The surface this nanobody covers on its target, an MmcQ/YjbR family DNA-binding protein, is made mostly of loops, with a little strand. It mixes aromatic side chains with charged ones.

Target sequence: MTLFDRKTFDRVLGEWPGVRFVDQWDSHVAKVGDKVFAVLGEREDWRLVVKCSEESFEILTSLEGIAQAPYFAKRKWISIGDHSPLEQEELEHYVRRSYELVAAGLTKKLRGELGIVIDNAPRL

Starting nanobody: QVQLVESGGGLVQVGGSLRLSCVVSGSISGMYLMGWYRQAPGKRREMVADIDFLGDTNYAGSVKGRFTISRDNAKKTSYLQMNNVKPEDTGVYYCRLNIRGSYWGQGTQVTVSS

Folding the sequences together gives this model.
């Protein structure tokens, strides 16, 4: 089972502090605090949408089945199709990275209230 | 079908303010991008601002700090608050909706007078 499956998506992401799910915009949306960090799409033009670093954006969008997510104003959102070369472990990595990037944008107070601890060690 | 209805254009004095509105008529759902473009006589249509369903925005450098785009998803409306307008802001302002393609409004004239 992969993160493209709703039950797997909820089980994996739901273990992370501050994560909640809502159905919005004809999609299944994962939020940390009040901010979106992942979207599970049921439409053919996008399957899994996540935020990524600028470096990862350039690398990942060069792969088959991965593109800039449509309708997002900022380039740092990508859509990952279920025919992409990413395996389950890689999908989980990039969804976790999206969570970390979005959570880092929350206030220190809010992260503390939600029990969120972000590892600040550099990662590539 | 989907149509865009613009309002709020008109004459405004240099340094003044004006608020443009764009309402989407018809049934839309899901994720979409709303934006404002403008075209001065003899020039190409240029982006002014856009805003996504999360509320994230982009602005042209010439309007940043003076114009603010916002949206009301319940009303399917975008707003362009134009403050401290300049003569170079004169032009026809077009609303854009990007939802599986582009829809454009008919345009509303903004004229900045001294």
């Amino acid at each position: 089972m992969t993160l493209f499956d709703r039950k797997t998506f909820d089980r994996v992401l739901g273990e992370w502090p501050g994560v909640r799910f809502v159905d919005q915009w004809d999609s299944h949306v994962a939020k940390v605090g009040d901010k979106v960090f992942a979207v599970l799409g049921e439409r053919e033009d996008w399957r899994l949408v996540v935020k990524c670093s600028e470096e990862s954006f350039e690398i990942l969008t060069s792969l088959e089945g991965i593109a800039q997510a449509p309708y997002f104003a900022k380039r740092k959102w990508i859509s990952i199709g279920d025919h992409s070369p990413l395996e389950q472990e890689e999908l989980e990595h990039y969804v976790r990275r999206s969570y970390e990037l979005v959570a880092a944008g929350l206030t220190k107070k809010l992260r503390g209230e939600l029990g969120i601890v972000i590892d600040n060690a550099p990662r590539l | 079908q989907v149509q865009l209805v613009e309002s709020g254009g008109g004459l405004v004095q240099v340094g003044g303010s004006l608020r443009l509105s764009c309402v989407v008529s018809g049934s839309i759902s899901g994720m979409y991008l709303m934006g404002w473009y403008r075209q001065a006589p003899g020039k190409r249509r240029e982006m002014v601002a856009d805003i996504d369903f999360l509320g994230d925005t982009n602005y042209a450098g010439s309007v940043k700090g003076r114009f603010t785009i916002s949206r009301d998803n319940a009303k399917k409306t975008s707003y362009l608050q134009m403050n401290n307008v300049k003569p170079e802001d004169t032009g026809v302002y077009y609303c854009r909706l990007n939802i599986r393609g582009s829809y454009w409004g008919q345009g509303t004239q903004v004229t900045v007078s001294s």

All structures and outcomes here come from comparing computer predictions of the interface, and none is measured. Residues are numbered sequentially along each chain, without an antibody scheme. Each candidate mutates the parent sequence, meaning the best binder so far.

The binder's Ser29 hydrogen-bonds to target Asp26. Its Arg100 forms a salt bridge with target Glu44, lies near the like-charged Arg43 and makes a backbone hydrogen bond to Tyr71. Can S29R with R100I be regarded as beneficial?

Result: No, the pair is predicted to be detrimental and is dropped. No reliable binding pose emerges. Lost polar contacts may be responsible, but neither mutation can be singled out.

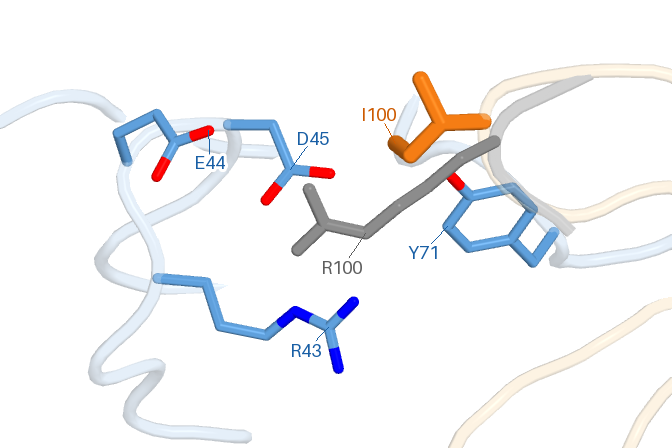
R100I overlaid on the parent's pose near target Arg43, Glu44 and Tyr71, with the old side chain gray, the new one orange and target residues blue. These views use one predicted model apiece and draw its polar contacts as dashes; the discussion ignores those that don't recur across predictions.

Met31, in the binder's CDR1 loop, rests against target Trp25, Val39 and Tyr71. Is an M31F candidate at least as good as the parent sequence?

Result: No, its predicted binding falls short, so Met31 stays. The pose is uncertain; perhaps a rigid ring fits poorly among this parent's surrounding side chains.

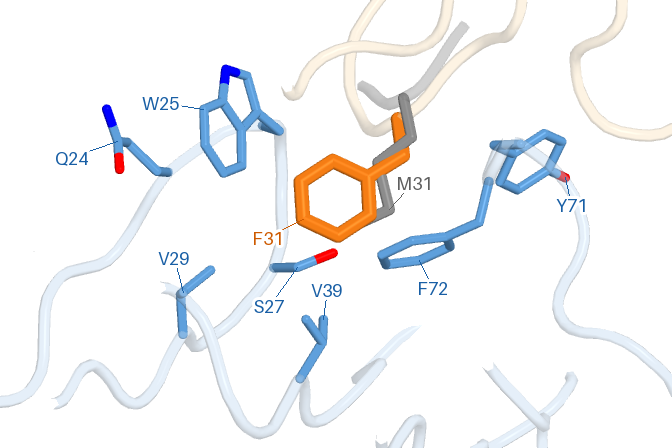
M31F with target Trp25, Val39, Tyr71 and Phe72.

The binder's Asn58 hydrogen-bonds to target Lys74 and the backbone of Ala73, while its Ile99 grazes target Tyr71. Does N58D with I99Y reduce the binder's hold?

Result: No, the modelled hold becomes firmer, and this candidate becomes the parent sequence. Asp58 only brushes target Ala73, and Tyr99 only brushes Tyr71. Binder Phe53 gains contact with target Tyr71, while binder Asp56 leaves Lys74. These contacts do not readily explain the gain.

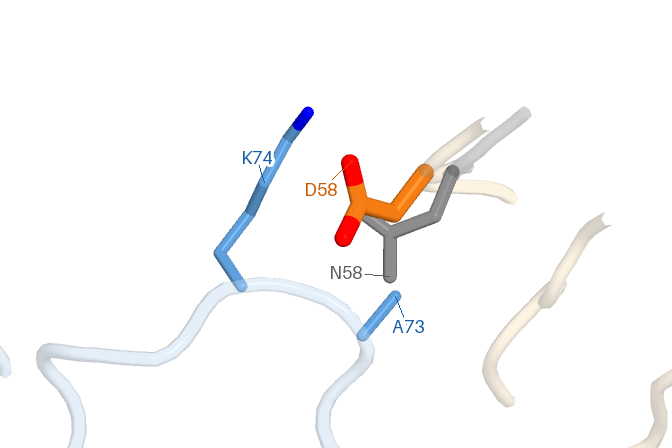
N58D beside target Ala73 and Lys74.

The binder's Arg100 still sits near target Arg43 and keeps its backbone hydrogen bond to Tyr71. Up, down or flat: where does binding go after R100L?

Result: Down, in the prediction, so Arg100 stays. Leucine hardly reaches either target residue, and binder Met31 loses a contact with target Trp46. In this setting, losing the hydrogen bond may outweigh any relief from charge repulsion.

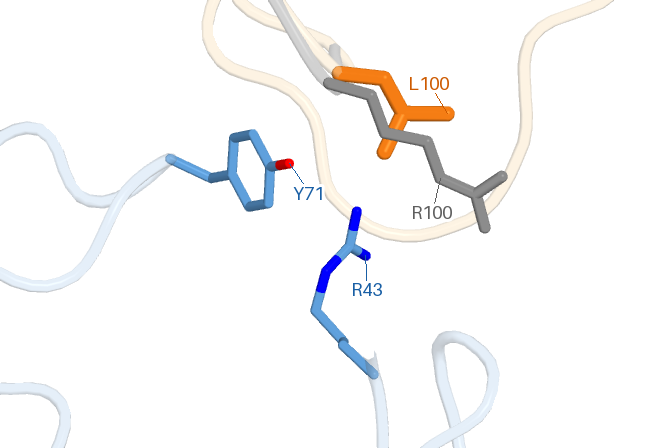
R100L beside target Arg43 and Tyr71.

Phe53, in the binder's CDR2, lies against target Trp25, Tyr71 and Phe72, and binder Tyr99 skims Tyr71. Could F53L with Y99A weaken the interaction?

Result: Yes, it is expected to weaken it greatly, and the pair is discarded. The binder cannot be placed with confidence. Removing two rings at once may leave too little surface against the target's aromatic patch.

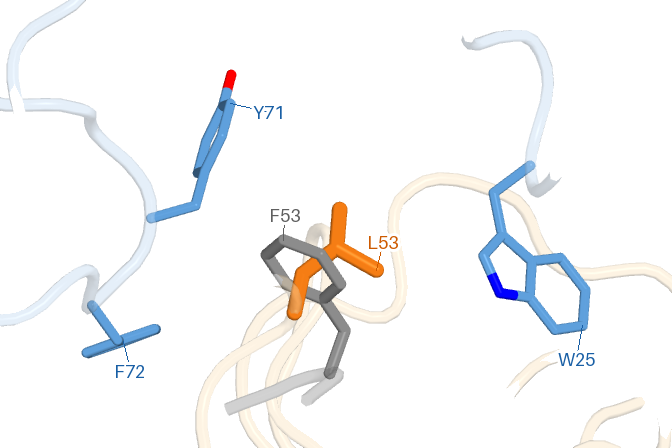
F53L with target Trp25, Tyr71 and Phe72.

The binder's Met31 now nestles among target Trp25, Trp46 and Tyr71. Does M31I benefit engagement of the target?

Result: No, it is predicted to be highly detrimental and is not kept. There is no dependable pose to inspect, but isoleucine branches next to the backbone, and that shape may fit badly even though it is hydrophobic.

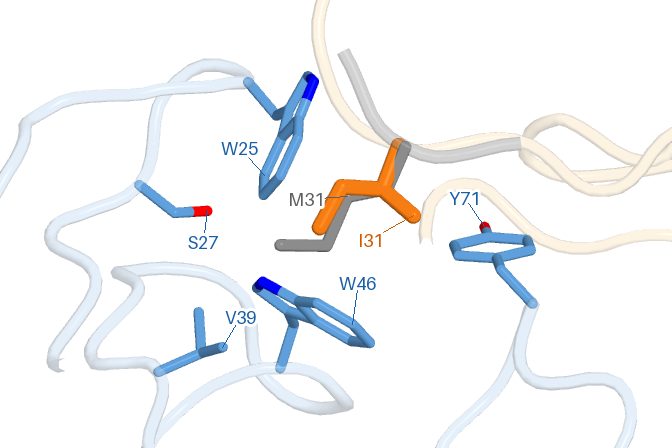
M31I among target Trp25, Trp46 and Tyr71.

The binder's Ser29 and Gly30 lightly touch target Asp26, and Gly30 also grazes Trp25. Binder Met31 sits among the target's rings, while binder Asp52 contacts target Phe72 and Ala73, hydrogen-bonding to the latter's backbone. Does a candidate with S29P, G30V, M31E and D52T clear the bar set by the parent sequence?

Result: No, computed binding falls far short, with no trustworthy pose, and all four are dropped. Burying a charge among aromatic rings or constraining CDR1 could each be costly.

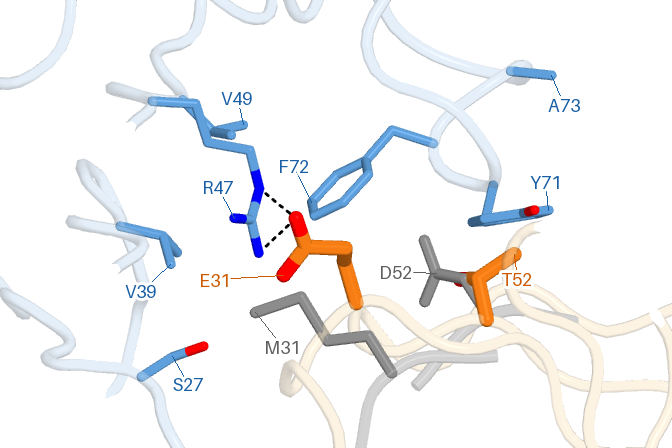
M31E and D52T with target Val39, Tyr71, Phe72 and Ala73.

Asn98, in the binder's CDR3, leans on target Tyr71. Does N98R loosen the hold on the target?

Result: No, the predicted hold becomes much firmer, and N98R joins the parent sequence. Arg98 still leans on Tyr71, binder Asp56 regains target Lys74, and binder Arg100 forms a salt bridge with target Asp26. Arginine's flat, positive tip suits aromatic rings, which may help settle the neighbouring contacts.

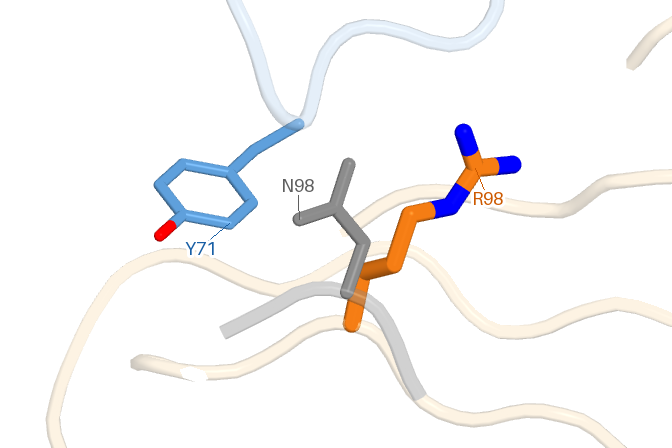
N98R beside target Tyr71.

The binder's Gly30 grazes target Trp25 and Asp26, and its Tyr32 grazes Tyr71. Its Asp52 holds target Phe72 and Ala73, and its Asp58 now rests on Ala73. With G30I, Y32W, D52F and D58F, is binding up, down or flat?

Result: Sharply down, as modelled, so the parent sequence stands. No convincing pose appears. Four larger side chains may crowd the interface, and phenylalanine cannot replace aspartate as a hydrogen-bond partner.

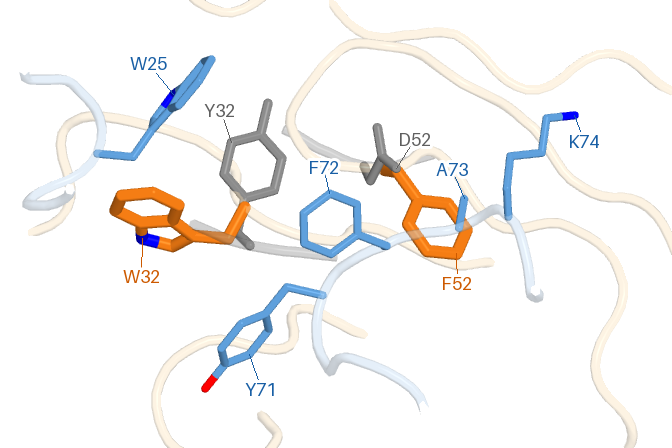
D52F and Y32W overlaid on the parent's pose near target Tyr71, Phe72 and Ala73.

The binder's Met31 contacts target Trp25, Val39, Trp46 and Tyr71, and its Phe53 contacts Trp25, Tyr71 and Phe72. Its Arg100 bonds with target Asp26 and Tyr71, while its Ser102 has no steady partner on the target. Could M31F, F53M, R100L and S102D together weaken the interaction?

Result: Unlikely; they are predicted to strengthen it, and all four are carried forward. Phe31 meets target Trp25, Trp46, Tyr71 and Phe72, while Met53 keeps only Trp25. Leu100 rests on target Arg43 and retains the backbone bond to Tyr71, and Asp102 makes no lasting contact. Binder Leu54 gains target Trp77, and binder Tyr99 settles against Tyr71.

M31F and R100L each lost ground alone in earlier parents, so context seems to matter. Perhaps the flexible Met53 makes room for Phe31.

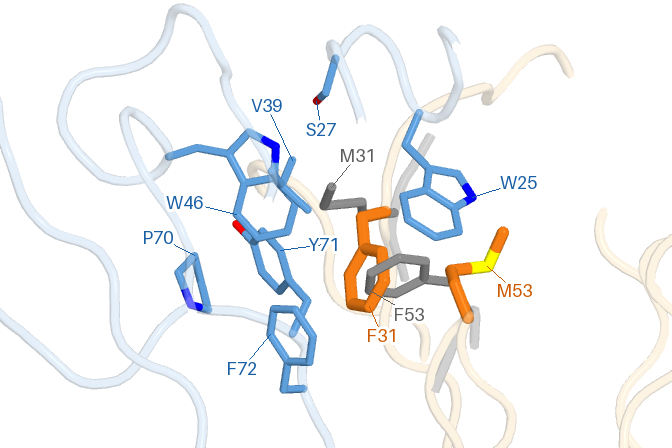
M31F and F53M among target Trp25, Trp46, Tyr71 and Phe72.

The binder's Gly30 makes only glancing contact with target Trp25 and Asp26. Can G30N be counted as beneficial?

Result: No, it is computed to be very detrimental, leaves the pose unresolved and is dropped. Glycine may permit a loop shape that other residues adopt less easily.

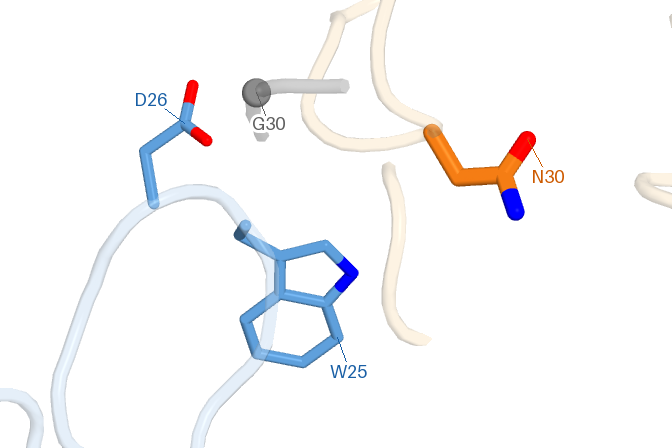
G30N overlaid on the parent's pose beside target Trp25 and Asp26.

The binder's Phe31 sits in the target's aromatic cluster. Its Leu33 contacts target Tyr71 and Ala73, its Tyr99 rests on Tyr71, and its Tyr32 brushes that same ring. Does a candidate with F31M, Y32D, L33P and Y99K at least match the parent sequence?

Result: No, predicted binding falls far below it, and none is kept. The pose is uncertain, plausibly because so much of the packing around target Tyr71 changes at once.

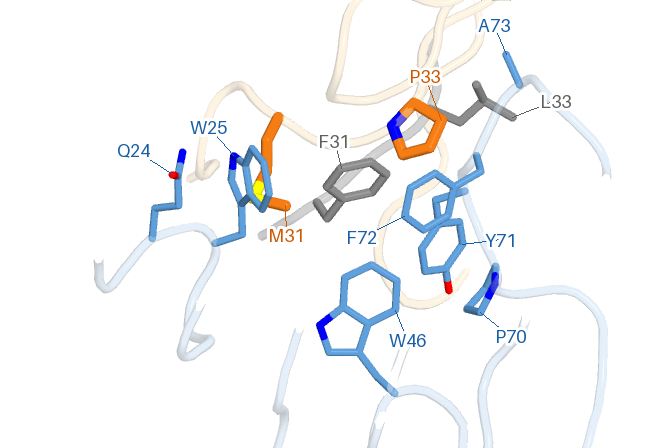
F31M and L33P overlaid on the parent's pose near target Trp25, Tyr71 and Ala73.

The binder's Thr57 makes a backbone hydrogen bond to target Lys74, and its Gly30 skims Trp25 and Asp26. Its Arg98 and Leu100 both engage target Tyr71, with Leu100 also on Arg43. Do G30D, T57Q, R98T and L100P reduce the hold?

Result: Yes, the modelled hold is greatly reduced, without a reliable pose, and the parent sequence stands. Losing Gly30 or Arg98 could be enough, and proline may distort CDR3.

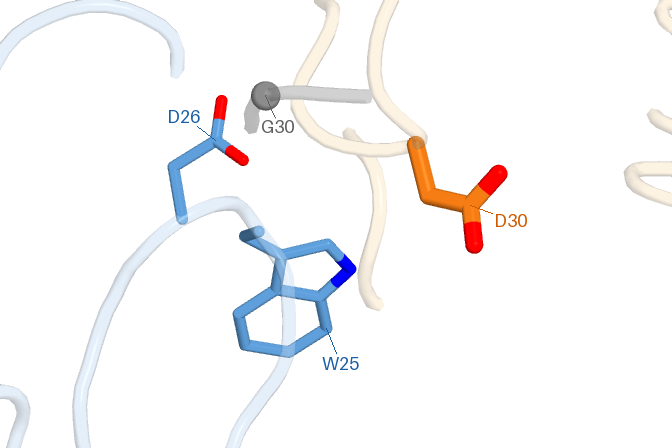
G30D overlaid on the parent's pose beside target Trp25 and Asp26.

The binder's Phe31 touches target Trp25, Trp46, Tyr71 and Phe72. Up, down or flat: binding after F31M alone?

Result: Far down, by prediction, so Phe31 stays. Methionine trades target Trp46 for Val39, while binder Tyr99 and Leu100 lose their packing against target Tyr71 and Arg43, respectively. In this parent, the ring appears to help seat CDR3 as well.

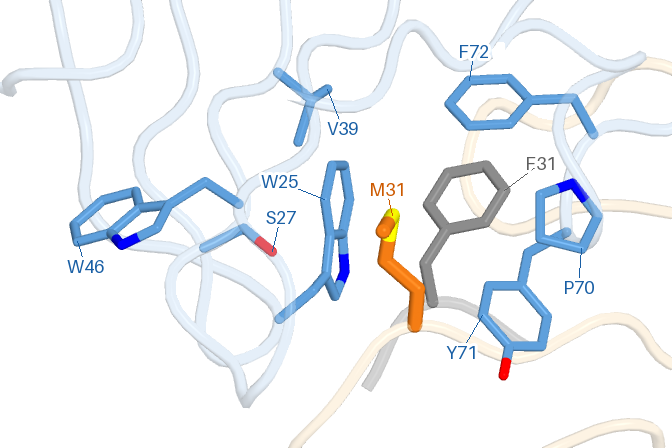
F31M among target Trp25, Val39, Trp46 and Tyr71.

The binder's Gly30 lies just within reach of target Trp25 and Asp26. Could G30D by itself weaken the interaction?

Result: Yes, a large weakening is predicted, and glycine is retained. Asp30 presses against target Trp25, but binder Ser29 loses its hydrogen bond to target Asp26, and binder Tyr99 and Leu100 again lose their packing. Since neutral asparagine also fares badly, loop shape or crowding seems a likelier cause than charge alone.

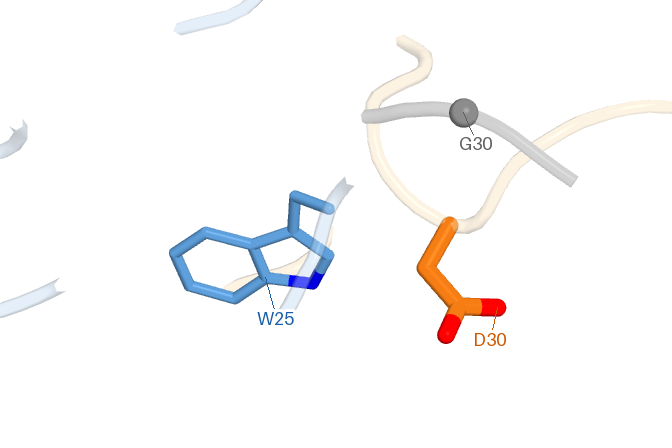
G30D beside target Trp25, with the parent overlaid on the new pose.

The binder's Leu54 tucks against target Trp25, Val36, Phe72 and Trp77. Is L54Y beneficial for engaging the target?

Result: No, it is predicted to be strongly detrimental, so leucine stays. Tyr54 contacts target Lys35 and Val36 but none of the three rings, and binder Tyr99 loses its packing on Tyr71. Tyrosine is probably too large for this recess.

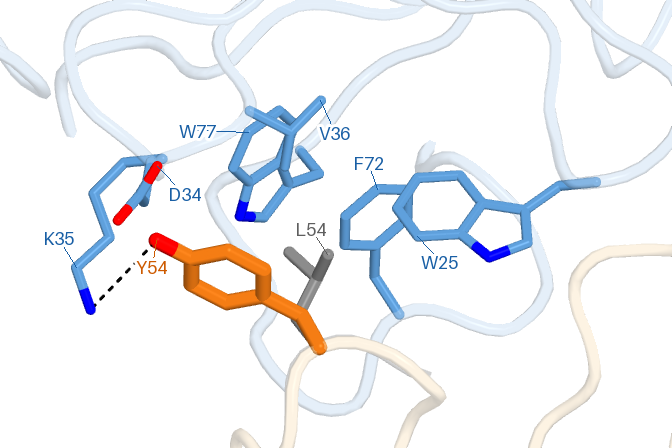
L54Y with target Trp25, Lys35, Val36, Phe72 and Trp77.

The best design carries M31F, F53M, N58D, N98R, I99Y, R100L and S102D. It is predicted to bind far better than the starting nanobody, and its interface is modelled with confidence.

Final sequence: QVQLVESGGGLVQVGGSLRLSCVVSGSISGFYLMGWYRQAPGKRREMVADIDMLGDTDYAGSVKGRFTISRDNAKKTSYLQMNNVKPEDTGVYYCRLRYLGDYWGQGTQVTVSS

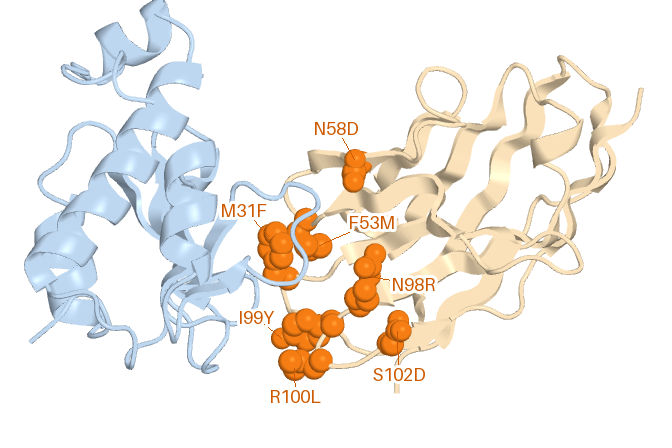
The whole final complex, with the target pale blue, the binder pale orange and side chains that differ from the start as orange spheres.

The predictions favor a binder that covers the target's aromatic patch with closely fitting side chains. Phenylalanine at binder position 31 meets target Trp25, Trp46, Tyr71 and Phe72, though it is preferred only in the later background, which includes Met53. Leucine at binder position 54 suits the recess by target Val36 and Trp77. Arginine at 98, the clearest single gain, joins binder Leu33 and Tyr99 around target Tyr71.

Around this core, the favored binder keeps hydrogen bonds from its Ser29 to target Asp26 and its Asp52 to Ala73, plus backbone bonds from its Thr57 to Lys74 and its Leu100 to Tyr71. The predictions argue against replacing the binder's Gly30, putting isoleucine at 31 or tyrosine at 54, or disturbing several contacts around target Tyr71 at once.